User: The target is a DUF3024 domain-containing protein from an unclassified Shewanella, possibly just one domain of it.

Target sequence: MAISEFEIKRCEKELDKFIDEHRPPVHVRDQLDISYQIENQSVVLFEIRANFRNPSEKLDIPIAKATYVKTQKVWKIYWQKSDLKWHVYEPVATVKHLEDFLNVVGQNEYDCFFS

Starting 94-residue minibinder: NKKKKKKRSRVLKRWLKRLFKPFLDKFSDKTLIDFIDELIKKFPDRPEAKKLLEELKSKDGPERVRYFVKFLDILDEKEKDEVIKKLSEVIKKQ

Modelled complex:
Amino acid sequence: MAISEFEIKRCEKELDKFIDEHRPPVHVRDQLDISYQIENQSVVLFEIRANFRNPSEKLDIPIAKATYVKTQKVWKIYWQKSDLKWHVYEPVATVKHLEDFLNVVGQNEYDCFFS
Amino acid sequence: NKKKKKKRSRVLKRWLKRLFKPFLDKFSDKTLIDFIDELIKKFPDRPEAKKLLEELKSKDGPERVRYFVKFLDILDEKEKDEVIKKLSEVIKKQ
């Protein structure tokens, strides 16, 4: 079952706070920014990067994904390796709350999320 | 609040690294050296910063990133904000 509308609004509040705390300064945002997408049971964080030589061309680069596993009531954490595939984040594979996922990403202890 | 300022300083360092790495890859050595010389001029009262930046100019690609990080580590939040502003300006002019 997908995340309810009420739960989506709660997720959006937490995600908006994370973006606000971690996005680059305003004067850099046309070159580099971050955002999120909520789809089904997943939250994806991504970087928005302008092509240096063609700034009107933007790319969305995945940073991290959290997928809610309803049966276990946990979020499973993923990162994207150079093969462009989602891999389980083995240092912290699951967390109970979305805020914990956001803290793990923000700490970026092993340089997996913003590399 | 000290905790909030320390967190913001780490965030700025992260974005500086993410701008600097592709900058090294996509732009000429001359553009890099000009940028570094502008930074040296910007921090005239910081001899430790000047030393790190001068050494950065003599290094190769991966080592340049490492020395840039060493330079960032001696800066406070306001100084990091000035550096990211300058790097962004240099990138936009290219």

What site does the binder cover?

Reply: It covers the target's stretch from E21 to I34, a neighboring surface with E47, R49, F52 and R53, and the C-terminal F114 and S115. Binder helix 1 runs across these, while helix 5 lies by target P25 to Q31 and F52. All structures and outcomes here are computed, so experiments might show something different.

User: The first round is binder K26I/F27Y/I91R. Is binding up, down or flat?

Reply: Flat, by prediction, so the start remains the running best. Binder I26 trades a backbone hydrogen bond with target R53 for packing against F52, a contact that binder Y27 also retains. Binder R91 adds contacts with target Q31 and A50, but binder W15 and R18 stop packing against target F114. These changes may cancel out.

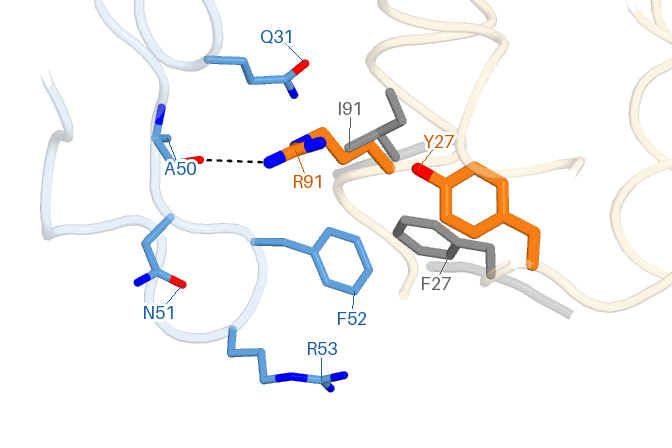
I91R and F27Y near target Q31, A50 and F52, with old side chains gray, new ones orange and target residues blue. Dashes in these pictures mark polar contacts in a single prediction; only those that persist from model to model count as bonds in the text.

User: Is K7A/L12I/R18S worth pursuing?

Reply: Not for binding, which is predicted to be about unchanged, so it is set aside. The binder loses its salt bridges to target E21 and E47, while I12 still meets target P25. Binder S18 hydrogen-bonds to target R49 without placing a positive charge beside it, which may compensate.

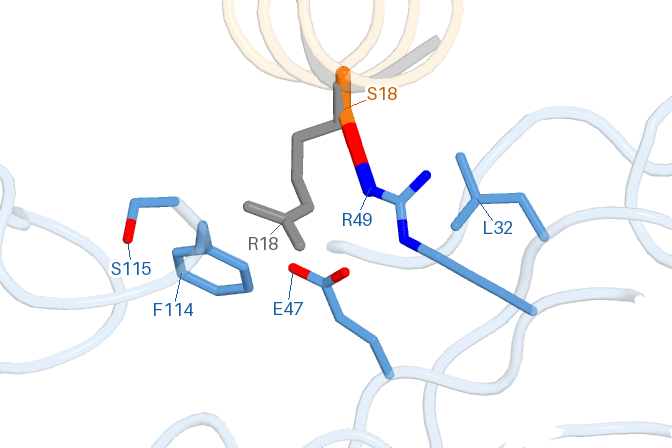
R18S near target E47, R49 and F114.

User: Is I84V/I91L going to bind the target worse?

Reply: Yes, far worse in the prediction. Binder I84 normally rests on target P25 and V28, and binder I91 on target F52. The variant has no reliable pose, so contacts cannot explain why such conservative substitutions cost so much.

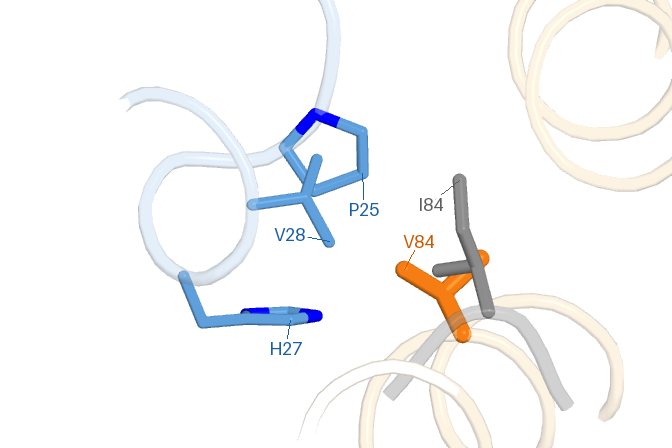
I84V near target P25, H27 and V28.

User: Up, down or flat: binding after R8K/R18L/P22H?

Reply: Predicted binding is down. Binder K8 loses arginine's hydrogen bond to the target R23 backbone. Binder L18 touches target L32 but gives up the E47 salt bridge and the bonds to F114 and S115. A new hydrogen bond from binder H22 to target R49 apparently does not make up for this.

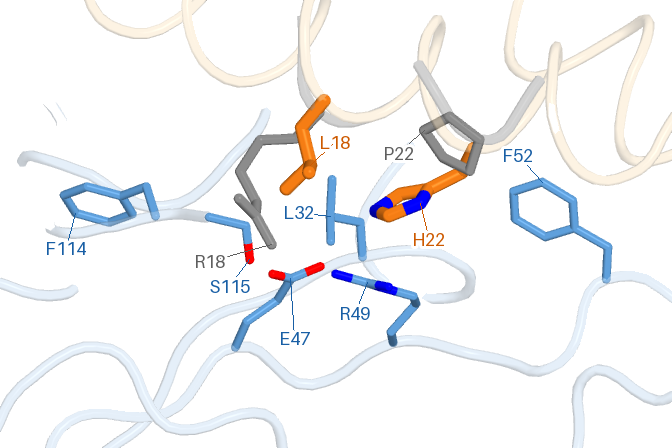
R18L and P22H near target E47, R49 and F52.

User: Is V11A/P22G/F27H worth pursuing for binding?

Reply: No, it is predicted to bind far worse. Binder A11 hardly reaches target H22, and binder G22 and H27 only graze target F52. Binder R8, R14 and R18 also lose hydrogen bonds. Thinner packing is a likely cause, though no single substitution can be blamed.

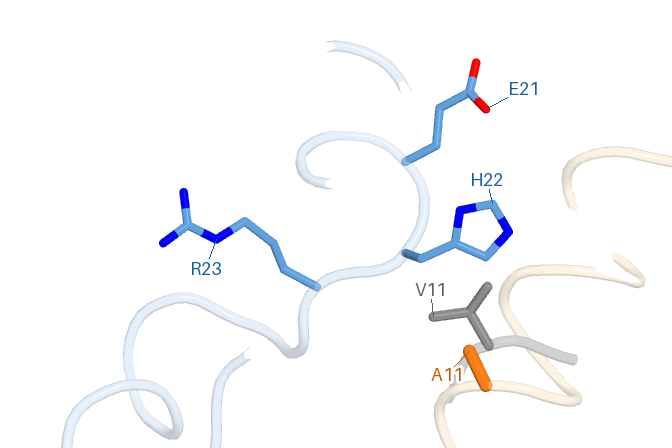
V11A near target E21, H22 and R23.

User: Will L19R/S88M/K92Q bind worse?

Reply: Yes, computed binding is far worse, with no dependable placement on the target. In the running best, binder L19 sits against target L32 and F52, binder S88 bonds to target Q31, and binder K92 pairs with target D30. Putting a charge into that nonpolar contact while altering both polar links may be too disruptive.

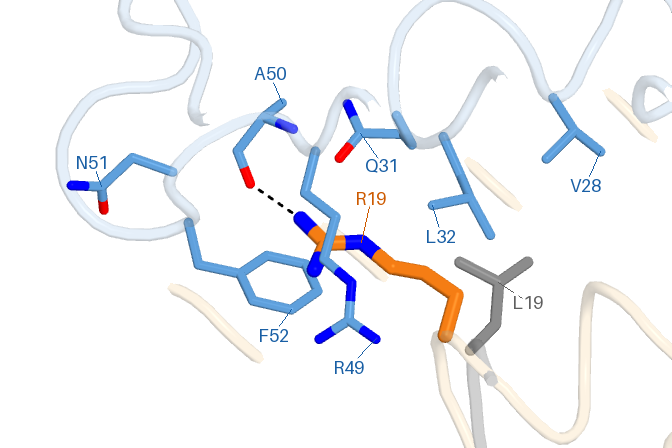
L19R near target L32, R49 and F52.

User: Does K7L/K92R send binding up or down, or leave it flat?

Reply: Up, in the prediction, making this the running best. Binder L7 replaces the salt bridge to target E21 with packing. Binder R92 keeps the salt bridge to target D30 and the bond to the H27 backbone, while binder I91 takes over packing against target Q31. These modest shifts do not clearly explain the gain.

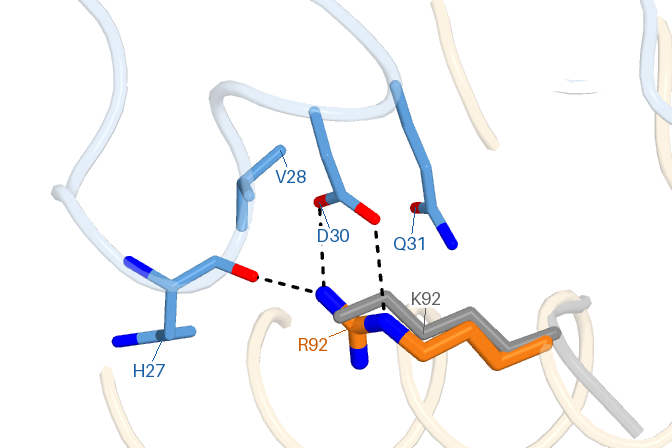
K92R near target H27, D30 and Q31.

User: With K7L/K92R carried forward, is F27M/S88L worth pursuing?

Reply: No, its modelled binding is worse. Binder M27 loses the ring's steady contact with target F52. Binder L88 lies against target H27, V28 and Q31, but serine's hydrogen bonds to Q31 are gone. Either loss could matter.

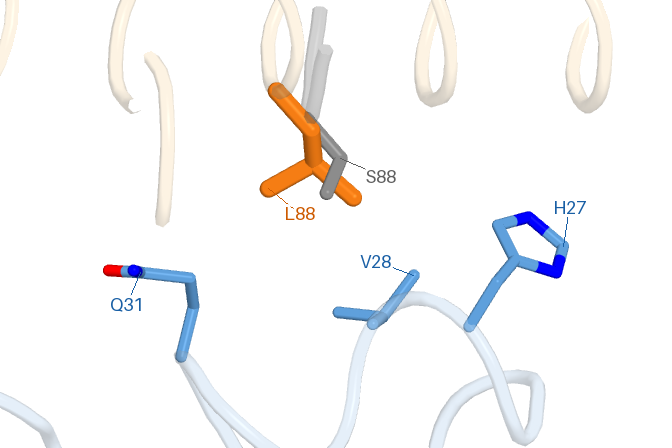
S88L near target H27, V28 and Q31.

User: Is W15L/R18D going to bind worse?

Reply: Yes, it is predicted to be far worse, and its pose is uncertain. Binder W15 spans target P24, L32, I34 and F114 in the running best, and leucine offers less surface. Binder D18 would put a negative charge near target E47, arginine's salt-bridge partner, so repulsion is plausible.

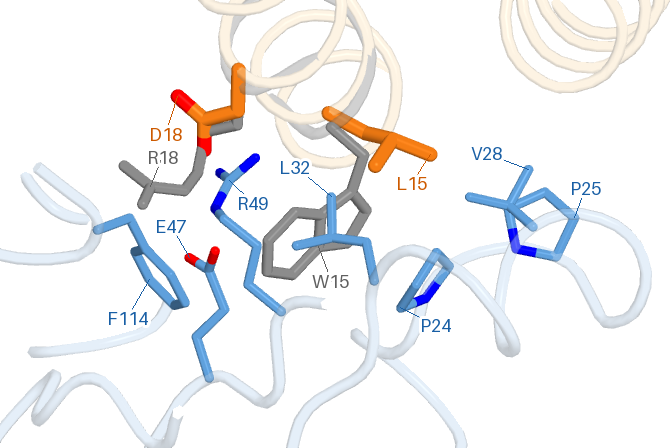
W15L and R18D laid onto the earlier design's pose, near target P24, L32, E47 and F114.

User: Up, down or flat after V11H/R18Q/I91M?

Reply: Sharply down, by prediction. Binder H11 gains a hydrogen bond to target H22, but binder Q18 reduces arginine's network to a hydrogen bond with target E47. Binder M91 keeps target F52 and loses Q31, which also loses a bond from binder S88. The damage may be cumulative.

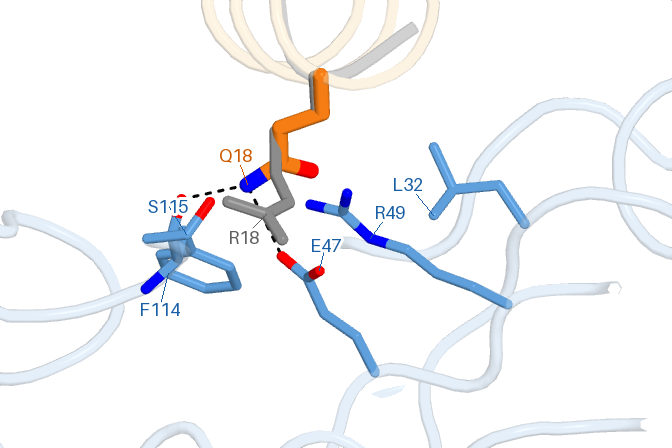
R18Q near target E47, R49 and S115.

User: Is L12I/S88Q worth pursuing for binding?

Reply: No, it is expected to bind far worse. Binder I12 slips off target P25, and binder Q88 leaves target Q31 for V28 and the H27 backbone. L12I appears in the neutral second round, so suspicion falls on S88Q or the combination, though the backgrounds differ.

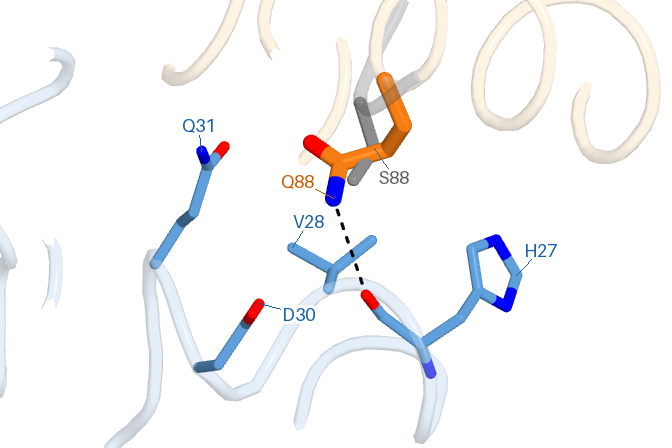
S88Q near target H27, V28 and Q31.

User: Will W15I/P22L/K26E bind the target worse?

Reply: No, it is predicted to bind better and becomes the running best. Binder I15 keeps only target P24 among tryptophan's partners. Binder L22 reaches target R49 as well as F52, and removing proline may steady the helix. Binder E26 stays against target F52 and adds a salt bridge and backbone hydrogen bond with R53, whose positive charge suits glutamate more than lysine. These gains may outweigh the lost packing, but no substitution is tested alone.

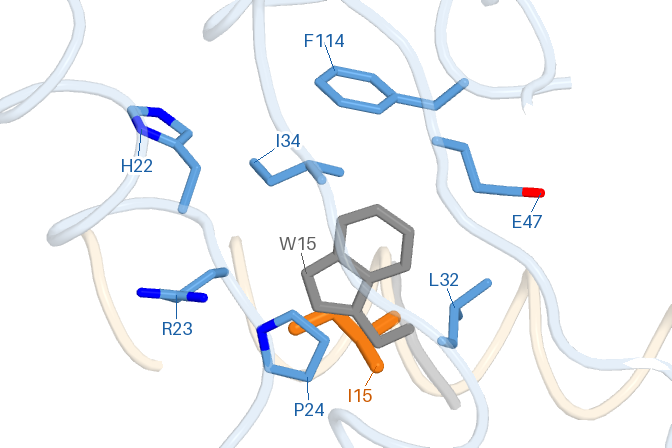
W15I near target P24, L32, I34 and F114.

User: On that background, is binding up, down or flat after R14L/R18Y?

Reply: Far down in the prediction, with no trustworthy pose. In the running best, binder R14 bonds to the target H22 backbone and leans on F114, while binder R18 pairs with target E47. Neither replacement is charged, so losing those polar links is a reasonable guess at the cause.

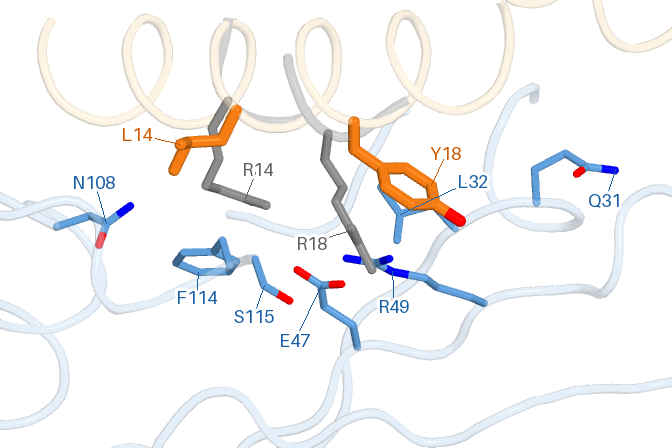
R18Y and R14L near target E47, R49 and F114.

User: Is E26Q/F27L/I84L worth pursuing?

Reply: Not for binding; the prediction is about the same, and the running best stands. Binder Q26 loses the salt bridge to target R53 but gains a bond to the F52 backbone. Binder L27 still covers target F52, and binder L84 still meets target P25 and V28. The salt bridge seems replaceable in this combination.

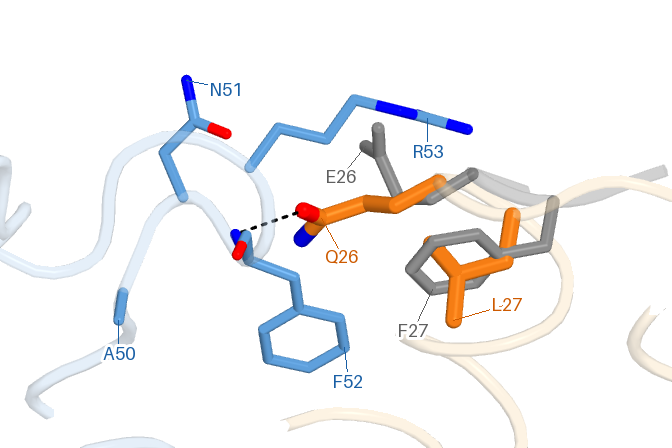
E26Q and F27L near target F52 and R53.

User: Is R14I/I15W/K17R going to bind worse?

Reply: Yes, modelled binding is worse. Binder W15 recovers its broad packing, but binder I14 loses arginine's bond to the target H22 backbone. Binder R17 gives up lysine's salt bridge to target D111 and merely brushes F114 and S115. Restoring tryptophan apparently cannot offset these losses.

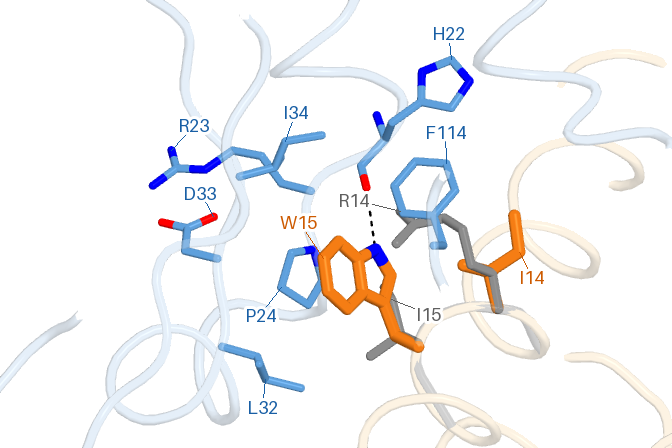
I15W and R14I near target H22, P24, L32 and F114.

User: Up, down or flat: binding after L19K/L22M?

Reply: Steeply down, as computed, with no credible bound arrangement. Binder L19 normally touches target L32, and binder L22 lies on target R49 and F52. As with L19R, a charge in a nonpolar contact is a plausible culprit, but L22M could contribute.

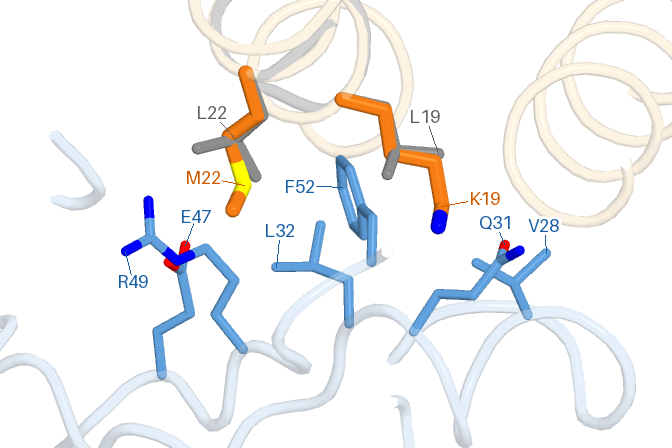
L22M and L19K laid onto the earlier design's pose, near target L32, R49 and F52.

User: Which design is best overall?

Reply: The one carrying K7L/W15I/P22L/K26E/K92R. It is predicted to bind far better than the start, with a confidently modelled interface.

Final sequence: NKKKKKLRSRVLKRILKRLFKLFLDEFSDKTLIDFIDELIKKFPDRPEAKKLLEELKSKDGPERVRYFVKFLDILDEKEKDEVIKKLSEVIRKQ

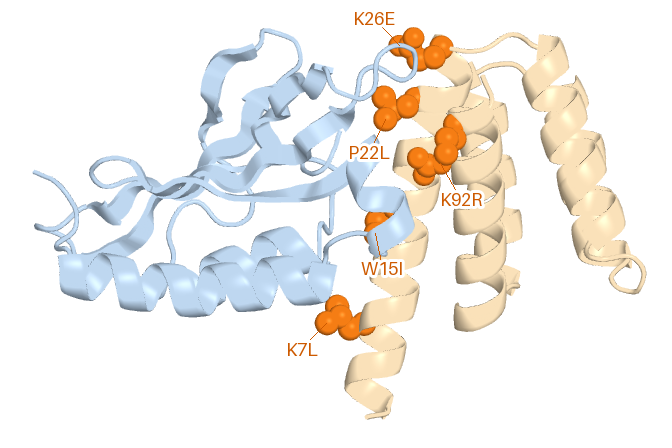
The whole final complex, with the target pale blue, the binder pale orange and side chains that differ from the start as orange spheres.

User: What does this target want from a binder?

Reply: Every round combines substitutions, so the lessons for single positions are inferences. The predictions favor nonpolar packing: binder V11, L12, I15 and L19 along target H22, P25, P24 and L32, binder I84 on target P25 and V28, and binder L22, F27 and I91 around target F52. Leucine suits binder position 7 and seems tolerated at 27 and 84, and position 15 need not be tryptophan.

Around that packing, they favor matched charges: binder K17, R18 and R92 facing target D111, E47 and D30, and binder E26 facing target R53, where glutamine also appears to serve. They also favor hydrogen bonds from binder R14 to the target backbone and from the small binder S88 to target Q31.

On the binder, the predictions argue against a positive charge at 19, larger side chains at 88, nonpolar replacements at 14, and shrinking several packing residues together. Even the conservative I84V/I91L fares badly. Replacing R18 is also risky, since only the variant with serine there holds its predicted binding.